The binder covers a surface of β-strands and adjoining loops, part hydrophobic and part charged, on a YbjN domain-containing protein from Mycobacteriales. The binder is a nanobody, and residues are numbered sequentially along each chain shown. All structures, and all gains, losses and unchanged results, are computed estimates rather than measurements.

Target sequence: MSETTTAEELQARAGACLERYDVPVQVEDGGLGFQYDGALCSLRGVNLAPGLDVLTLTCVLAWDRPLKPQLHKRVAERNAGLQFGSITVIGHDKQADVILRYTFPAAGLDDEALATMLLLVLSGAGRARQGLLP

Starting nanobody, the first baseline: QVQLVEYGGGSVQAGGYLRLSCVASGSTISFNLMGWYRQAPGKERELVASITSGGDAKYADSVKGRFTISRDNAKNTVYLQMNSLKPEDTAVYYCAAIGIGLYYRKYWGQGTQVTVSS

A model of the two together, with the target as the first chain:
């Protein structure tokens, strides 16, 4: 008999929070997929240790941008203004994708606190993406 | 293990058409972005077209109006319809995909040759 893990339950709670705030999610292998202000996002519940379930949020803020010094400068400026998470430039040849990632313990948050954290991180991701648009 | 395999390459005369497909296998990972790149001899690899899981497409200026990207999310397959082909379109065409799970990952195919003759 297969049981749903606590990390999977946490992920489902987070998905329900997003849906209640009009962010529709798709169940994907290993997580929840969605878009927020144009960013391509994934949210996953992960057990890191006994009693430690976390949510990992990953957002592709920009993709296939020219890998030039101005991109690095814009990313650094946006990182300096982030409250939650960090932005990384991933190069592939002369192109780059720009991702934001944030991992946080969430099992002890009630639904209101969980929704607040998710929306704060996503709002920051949206603002960071706006600063990276040409 | 994820593998991207390109199909549909070949030789055509200028003005002709080809349809490329790229099938992802070896994983149930859903891909947030899939796309096509090309590399001509002596040149750097360049983006041709990309498409999000939601269907939003982006094209290089050199192919707009001639090429159309589409995808089938259920099959993890991306397509490139190439119309009005020119000798300048001659290149190895590579499929790429971005999957997000615990980590961001970008996957590449091995490429398929497209040759357009005058």
């Amino acid at each position: 008999m297969s049981e749903t893990t606590t990390a999977e339950e946490l992920q489902a709670r987070a998905g329900a929070c997003l849906e209640r705030y009009d962010v529709p999610v798709q169940v994907e292998d290993g997580g929840l997929g969605f878009q927020y202000d144009g960013a391509l996002c994934s949210l996953r519940g992960v057990n890191l240790a006994p009693g430690l379930d976390v949510l990992t949020l990953t957002c592709v803020l920009a993709w296939d941008r020219p890998l030039k010094p101005q991109l690095h400068k814009r990313v650094a400026e946006r990182n300096a203004g982030l409250q939650f998470g960090s932005i990384t430039v991933i190069g592939h040849d002369k192109q780059a994708d720009v991702i934001l990632r944030y991992t946080f313990p969430a099992a002890g948050l009630d639904d209101e606190a969980l929704a607040t954290m998710l929306l704060l991180v996503l709002s920051g991701a949206g603002r960071a993406r706006q600063g990276l648009l040409p | 293990q994820v593998q991207l395999v390109e199909y549909g390459g070949g030789s055509v005369q200028a003005g002709g058409y080809l349809r490329l497909s790229c099938v992802a296998s070896g994983s149930t990972i859903s891909f947030n972005l899939m796309g096509w790149y090309r590399q001509a001899p002596g040149k750097e690899r360049e983006l041709v077209a990309s498409i999000t899981s939601g269907g939003d497409a982006k094209y290089a200026d050199s192919v707009k109006g001639r090429f159309t990207i589409s995808r089938d999310n259920a099959k993890n397959t991306v397509y490139l319809q190439m119309n009005s082909l020119k000798p300048e379109d001659t290149a190895v065409y590579y499929c790429a995909a971005i999957g997000i799970g615990l980590y961001y990952r970008k996957y590449w195919g091995q490429g398929t040759q497209v040759t357009v003759s005058s």

## Variant 1

G101Y/K106T alters the binder's CDR3, where Gly101 grazes target Arg44 and Thr58, while Lys106 forms salt bridges with target Asp64 and Asp97 and rests against His92. The calculation strongly disfavors the pair. No reliable pose emerges, so added bulk and lost charge both remain possible causes.

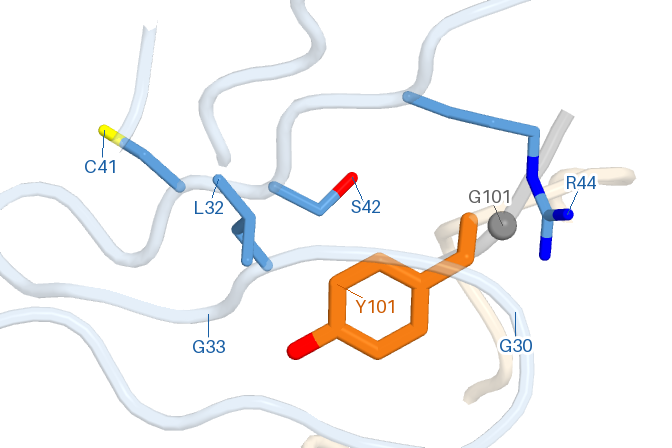
G101Y near target Ser42 and Arg44, with the old side chain gray, the new one orange and target residues blue. Throughout, dashed lines are the polar contacts of just the one model drawn; some don't hold up in repeat predictions, and the text doesn't count them.

## Variant 2

I100T replaces an isoleucine that lies against target Ser42, Thr58 and Val60, its backbone hydrogen-bonded to Ser42. Predicted binding is essentially unchanged, and the baseline stays. Threonine hydrogen-bonds to target Ser42 and still meets Thr58, so polar contact may offset reduced packing.

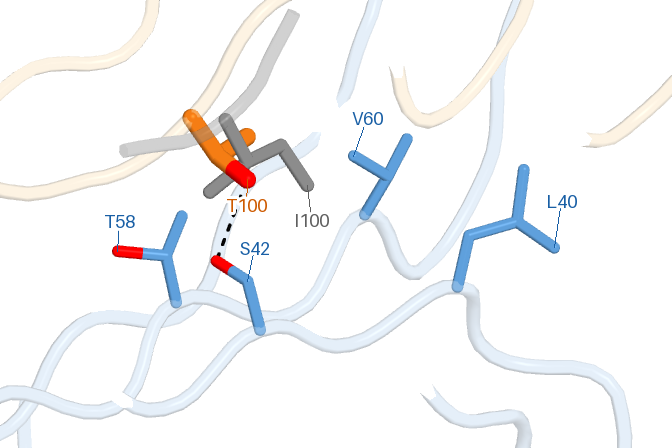
I100T beside target Ser42, Thr58 and Val60.

## Variant 3

I100M/G101N/Y104K changes the same isoleucine and glycine along with binder Tyr104, which covers target Ile90, Asp97 and Ile99 and hydrogen-bonds to His92 and Asp97. The combination is predicted to destabilize the complex greatly. The binder cannot be placed with confidence, leaving no contacts to assign the cause.

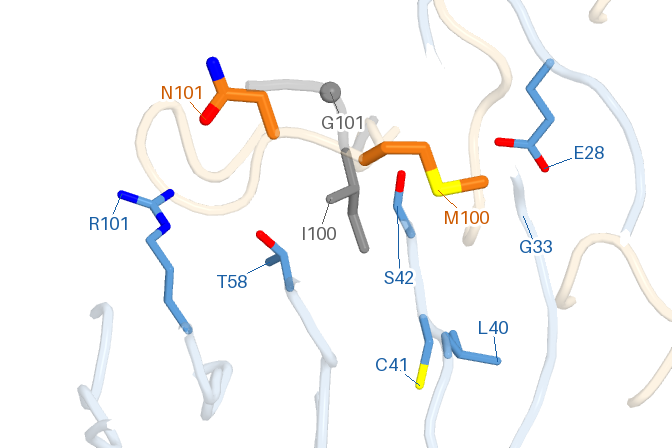
I100M/G101N overlaid on the baseline pose, near target Leu40, Ser42 and Thr58.

## Variant 4

G101A adds a methyl group where glycine only brushes target Arg44 and Thr58. The edit is predicted to strengthen binding and enters the baseline. Ala101 meets target Asp29. Binder Ser30 gains a backbone hydrogen bond with that residue, and binder Asn32 and Ile98 reach target Glu28 and Trp63, respectively. Binder Ile100 loses its bond to target Ser42 and its contact with Thr58, and the salt bridge from binder Glu44 to target Lys94 breaks. Alanine, less flexible than glycine, may settle the loop toward target Asp29.

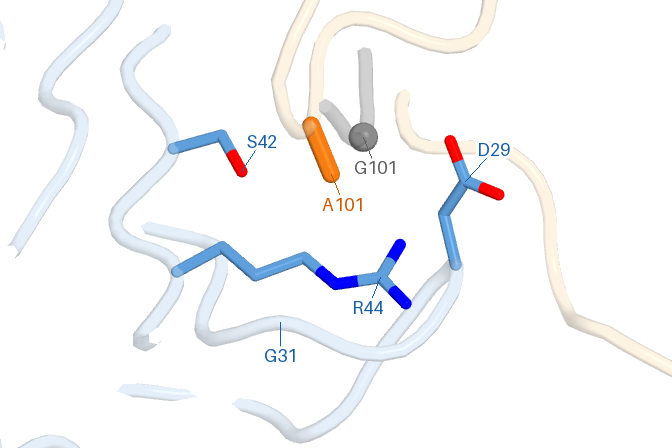
G101A beside target Asp29 and Arg44.

## Variant 5

In L33F/I98V/A101S, the outgoing leucine and isoleucine both touch target Trp63, and the alanine touches target Asp29. The calculation favors the set, which becomes the baseline. The new residues keep those partners, and Ser101 adds a hydrogen bond to target Arg44. That bond or aromatic packing by Phe33 could be responsible, but their effects are not separated.

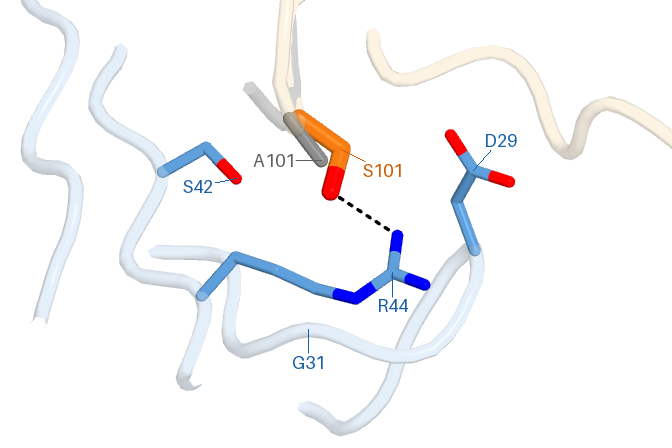
A101S beside target Asp29 and Arg44.

## Variant 6

S101G/Y104D removes the serine bonded to target Arg44 and the tyrosine lying over target Ile90, Asp97 and Ile99. Binding is predicted to weaken sharply. No dependable pose is found, though a carboxylate would plausibly suit neither the target's isoleucines nor its Asp97.

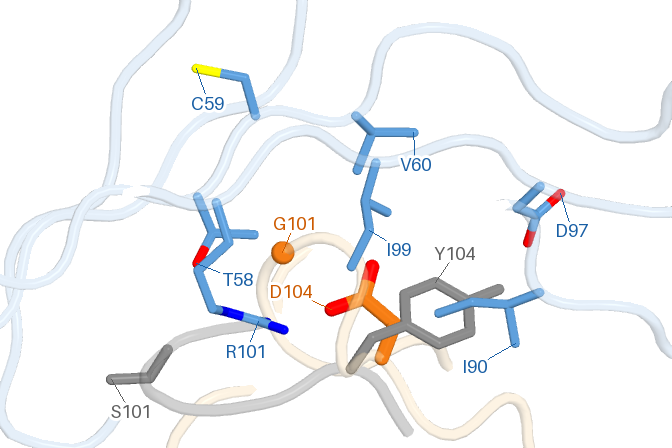
S101G/Y104D overlaid on the baseline pose, near target Ile90, Asp97 and Ile99.

## Variant 7

T28S/S101D/Y104L replaces the same serine and tyrosine, plus binder Thr28, which has no lasting target contact. This variant is heavily disfavored by the calculation. Its placement is uncertain, but the result hints that hydrophobicity alone may not replace tyrosine, with Asp101 another possible cause.

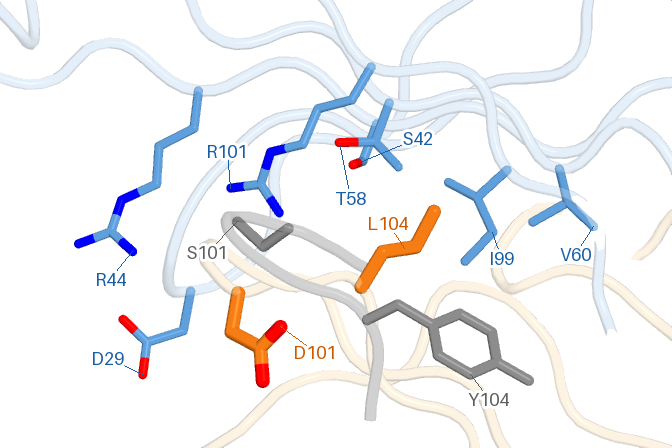
S101D/Y104L with target Asp29, Arg44 and Ile99.

## Variant 8

N32K exchanges a CDR1 asparagine that touches and hydrogen-bonds to target Glu28. It is predicted to destabilize the complex and is dropped. Lysine forms a salt bridge with that glutamate, but binder Ile100 loses a backbone hydrogen bond to target Thr58. Accommodating the longer side chain may cost more than the charge pair returns.

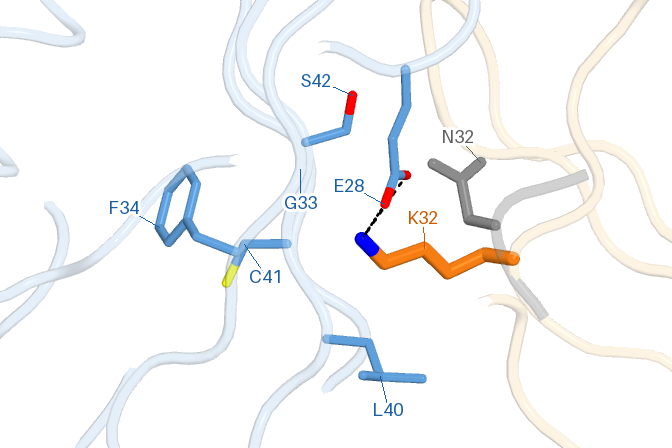
N32K near target Glu28 and Leu40.

## Variant 9

Y103I replaces a CDR3 tyrosine in marginal contact with target Arg101. The calculation is essentially indifferent, so the baseline stands. Isoleucine makes equally faint contact, suggesting that neither side chain contributes much.

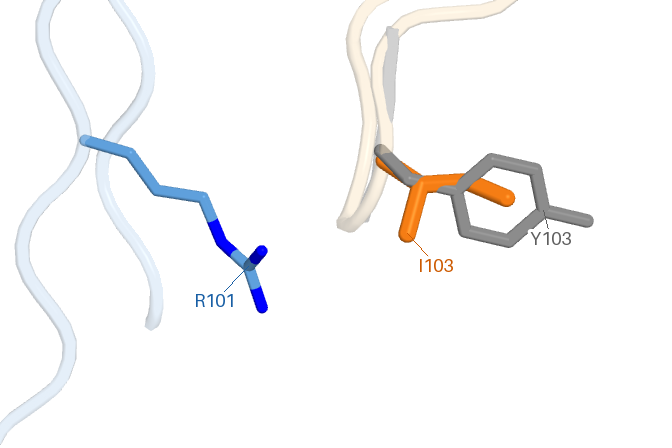
Y103I beside target Arg101.

## Variant 10

K106R swaps the lysine paired with target Asp64 and Asp97 for another cation. The edit is predicted to stabilize the complex and is carried forward. Arginine retains only the salt bridge to target Asp97 but also lies against His92. Its flat guanidinium group probably suits a site offering both a carboxylate and a ring.

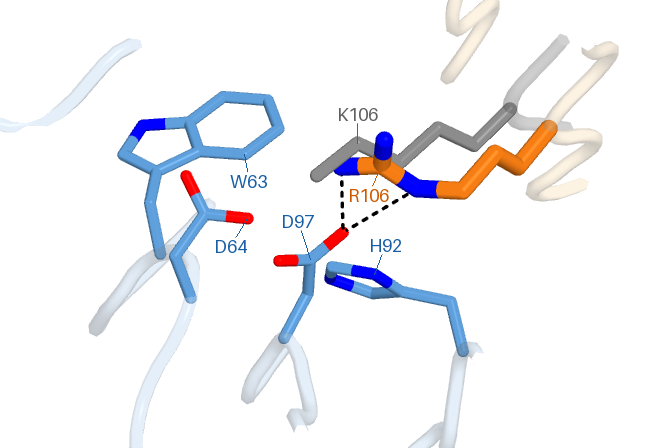
K106R among target Asp64, His92 and Asp97.

## Variant 11

Y104E changes only the tyrosine that spans target Ile90 and Ile99 and hydrogen-bonds to Asp97. It is predicted to weaken binding severely. Glutamate merely skims target Ile90 and Arg101, while contact with target Asp29 passes from binder Ile29 to Ser30. Lost ring packing and hydrogen bonding are the likely causes, perhaps compounded by repulsion from target Asp97.

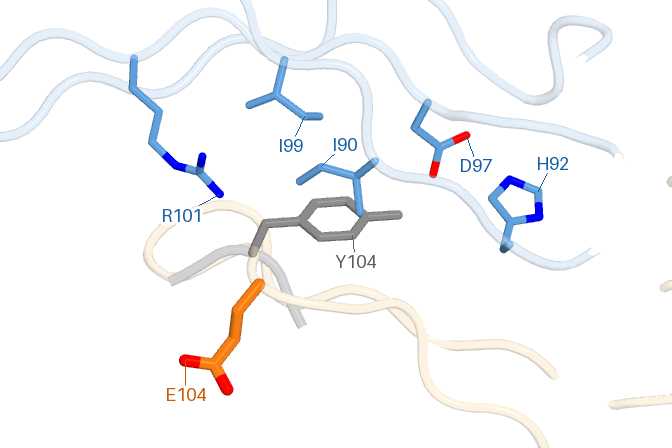
Y104E among target Ile90, Asp97 and Ile99.

## Variant 12

S30K/Y103G alters two lightly engaged residues, the serine near target Asp29 and the tyrosine near target Arg101. Favored by the calculation, the pair joins the baseline. The pose shifts, with Lys30 lying along target Glu28 and making a backbone hydrogen bond to Asp29, while Gly103 scarcely reaches target Thr58. Binder Phe33 gains contact with target Val60 and Asp97, and binder Arg45 packs against target Asp93. Hydrogen bonds from binder Asn32 and Ser53 to target Glu28, and from binder Asp56 to target Gln35, disappear. A cation beside acidic residues, a more pliable CDR3, or both may explain the gain.

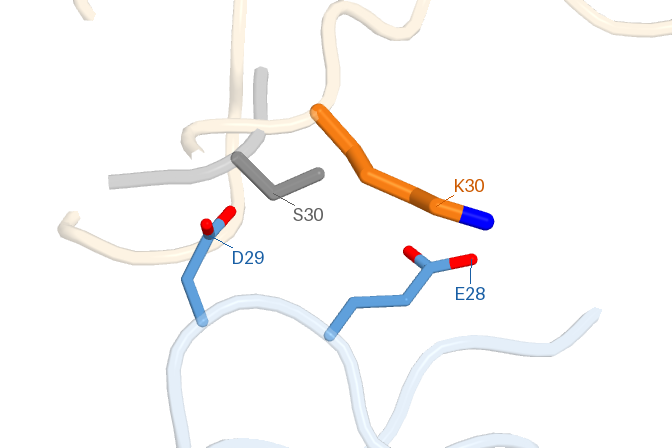
S30K beside target Glu28 and Asp29.

## Variant 13

V98A/Y104R shortens a valine that grazes target Asp97 and replaces the tyrosine bonded to that aspartate. A large destabilization is predicted. The calculation yields no trustworthy pose. Opposite charge may be no substitute for the tyrosine ring, although V98A could contribute.

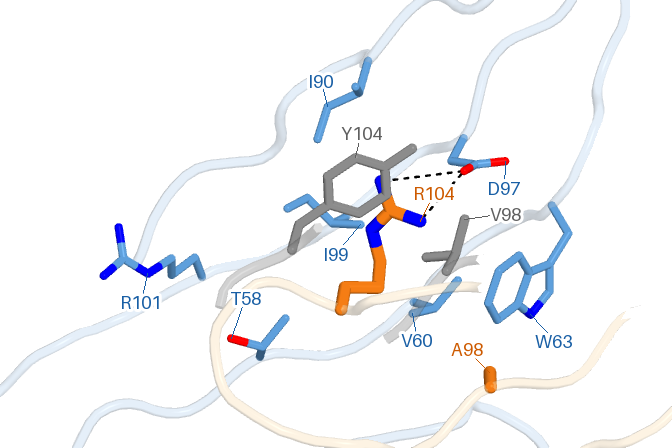
V98A/Y104R with target Trp63, Asp97 and Ile99.

## Variant 14

S50G/K58P/S101R changes three hydrogen-bonding residues: Ser50 bonds to target Trp63 and Asp64, Lys58 to the backbone of target Trp63, and Ser101 now to target Asp29. The calculation disfavors the set by a wide margin. Gly50 and Pro58 make no persistent contact. Arg101 engages target Glu28 and Asp29, but binder Lys30 loses both. Binder Val98 gains target Trp63, while binder Phe33 leaves target Val60. Lost CDR2 bonds and crowding by arginine are both plausible causes.

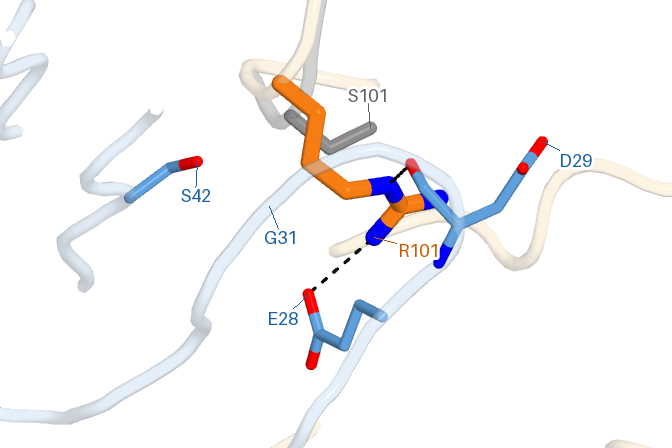
S101R beside target Glu28 and Asp29.

## Variant 15

T28M/I100L/S101D replaces a threonine just reaching target Asp29, an isoleucine set against target Cys41, Ser42, Thr58 and Val60, and the serine bonded to target Asp29. The edits are predicted to weaken binding and are not kept. Met28 has no stable partner, and Leu100 keeps the isoleucine's contacts while adding target Leu40. Asp101 moves to target Gly30, and binder Ile29 and Lys30 lose interactions with target Asp29, possibly through repulsion between the aspartates.

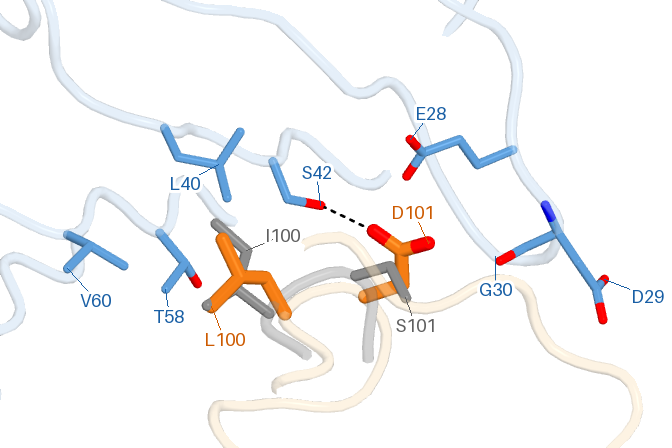
I100L/S101D near target Asp29, Gly30, Leu40 and Val60.

## The resulting design

Variant 12 is the best overall. It carries S30K/L33F/I98V/G101S/Y103G/K106R and is predicted to bind far more favorably than the starting nanobody, with a confidently modelled interface.

Final sequence: QVQLVEYGGGSVQAGGYLRLSCVASGSTIKFNFMGWYRQAPGKERELVASITSGGDAKYADSVKGRFTISRDNAKNTVYLQMNSLKPEDTAVYYCAAVGISLGYRRYWGQGTQVTVSS

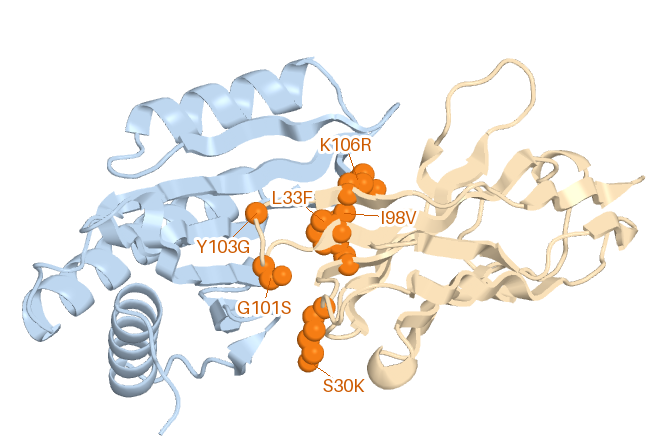
The final complex, with the target pale blue, the binder pale orange and side chains differing from the start as orange spheres.

The predictions favor tyrosine at binder position 104, covering target Ile90 and Ile99 and bonding to Asp97, with arginine at binder position 106 engaging target His92 and Asp97. Binder Phe33 and Ile100 cover the hydrophobic patch around target Val60 and Trp63, although threonine is tolerated at 100. Binder Tyr37, Ser50 and Lys58 supply hydrogen bonds around target Trp63 and Asp64, and binder Arg45 pairs with target Asp93.

Near target Glu28 and Asp29, the calculation prefers a small, neutral alanine or serine at binder position 101. It also favors lysine at 30 together with glycine at 103, where a large side chain appears dispensable. It argues against lysine at binder position 32 and against replacing Tyr104. On the evidence of combined edits only, it also discourages bulky or acidic residues at 101 and removal of the CDR2 hydrogen bonds.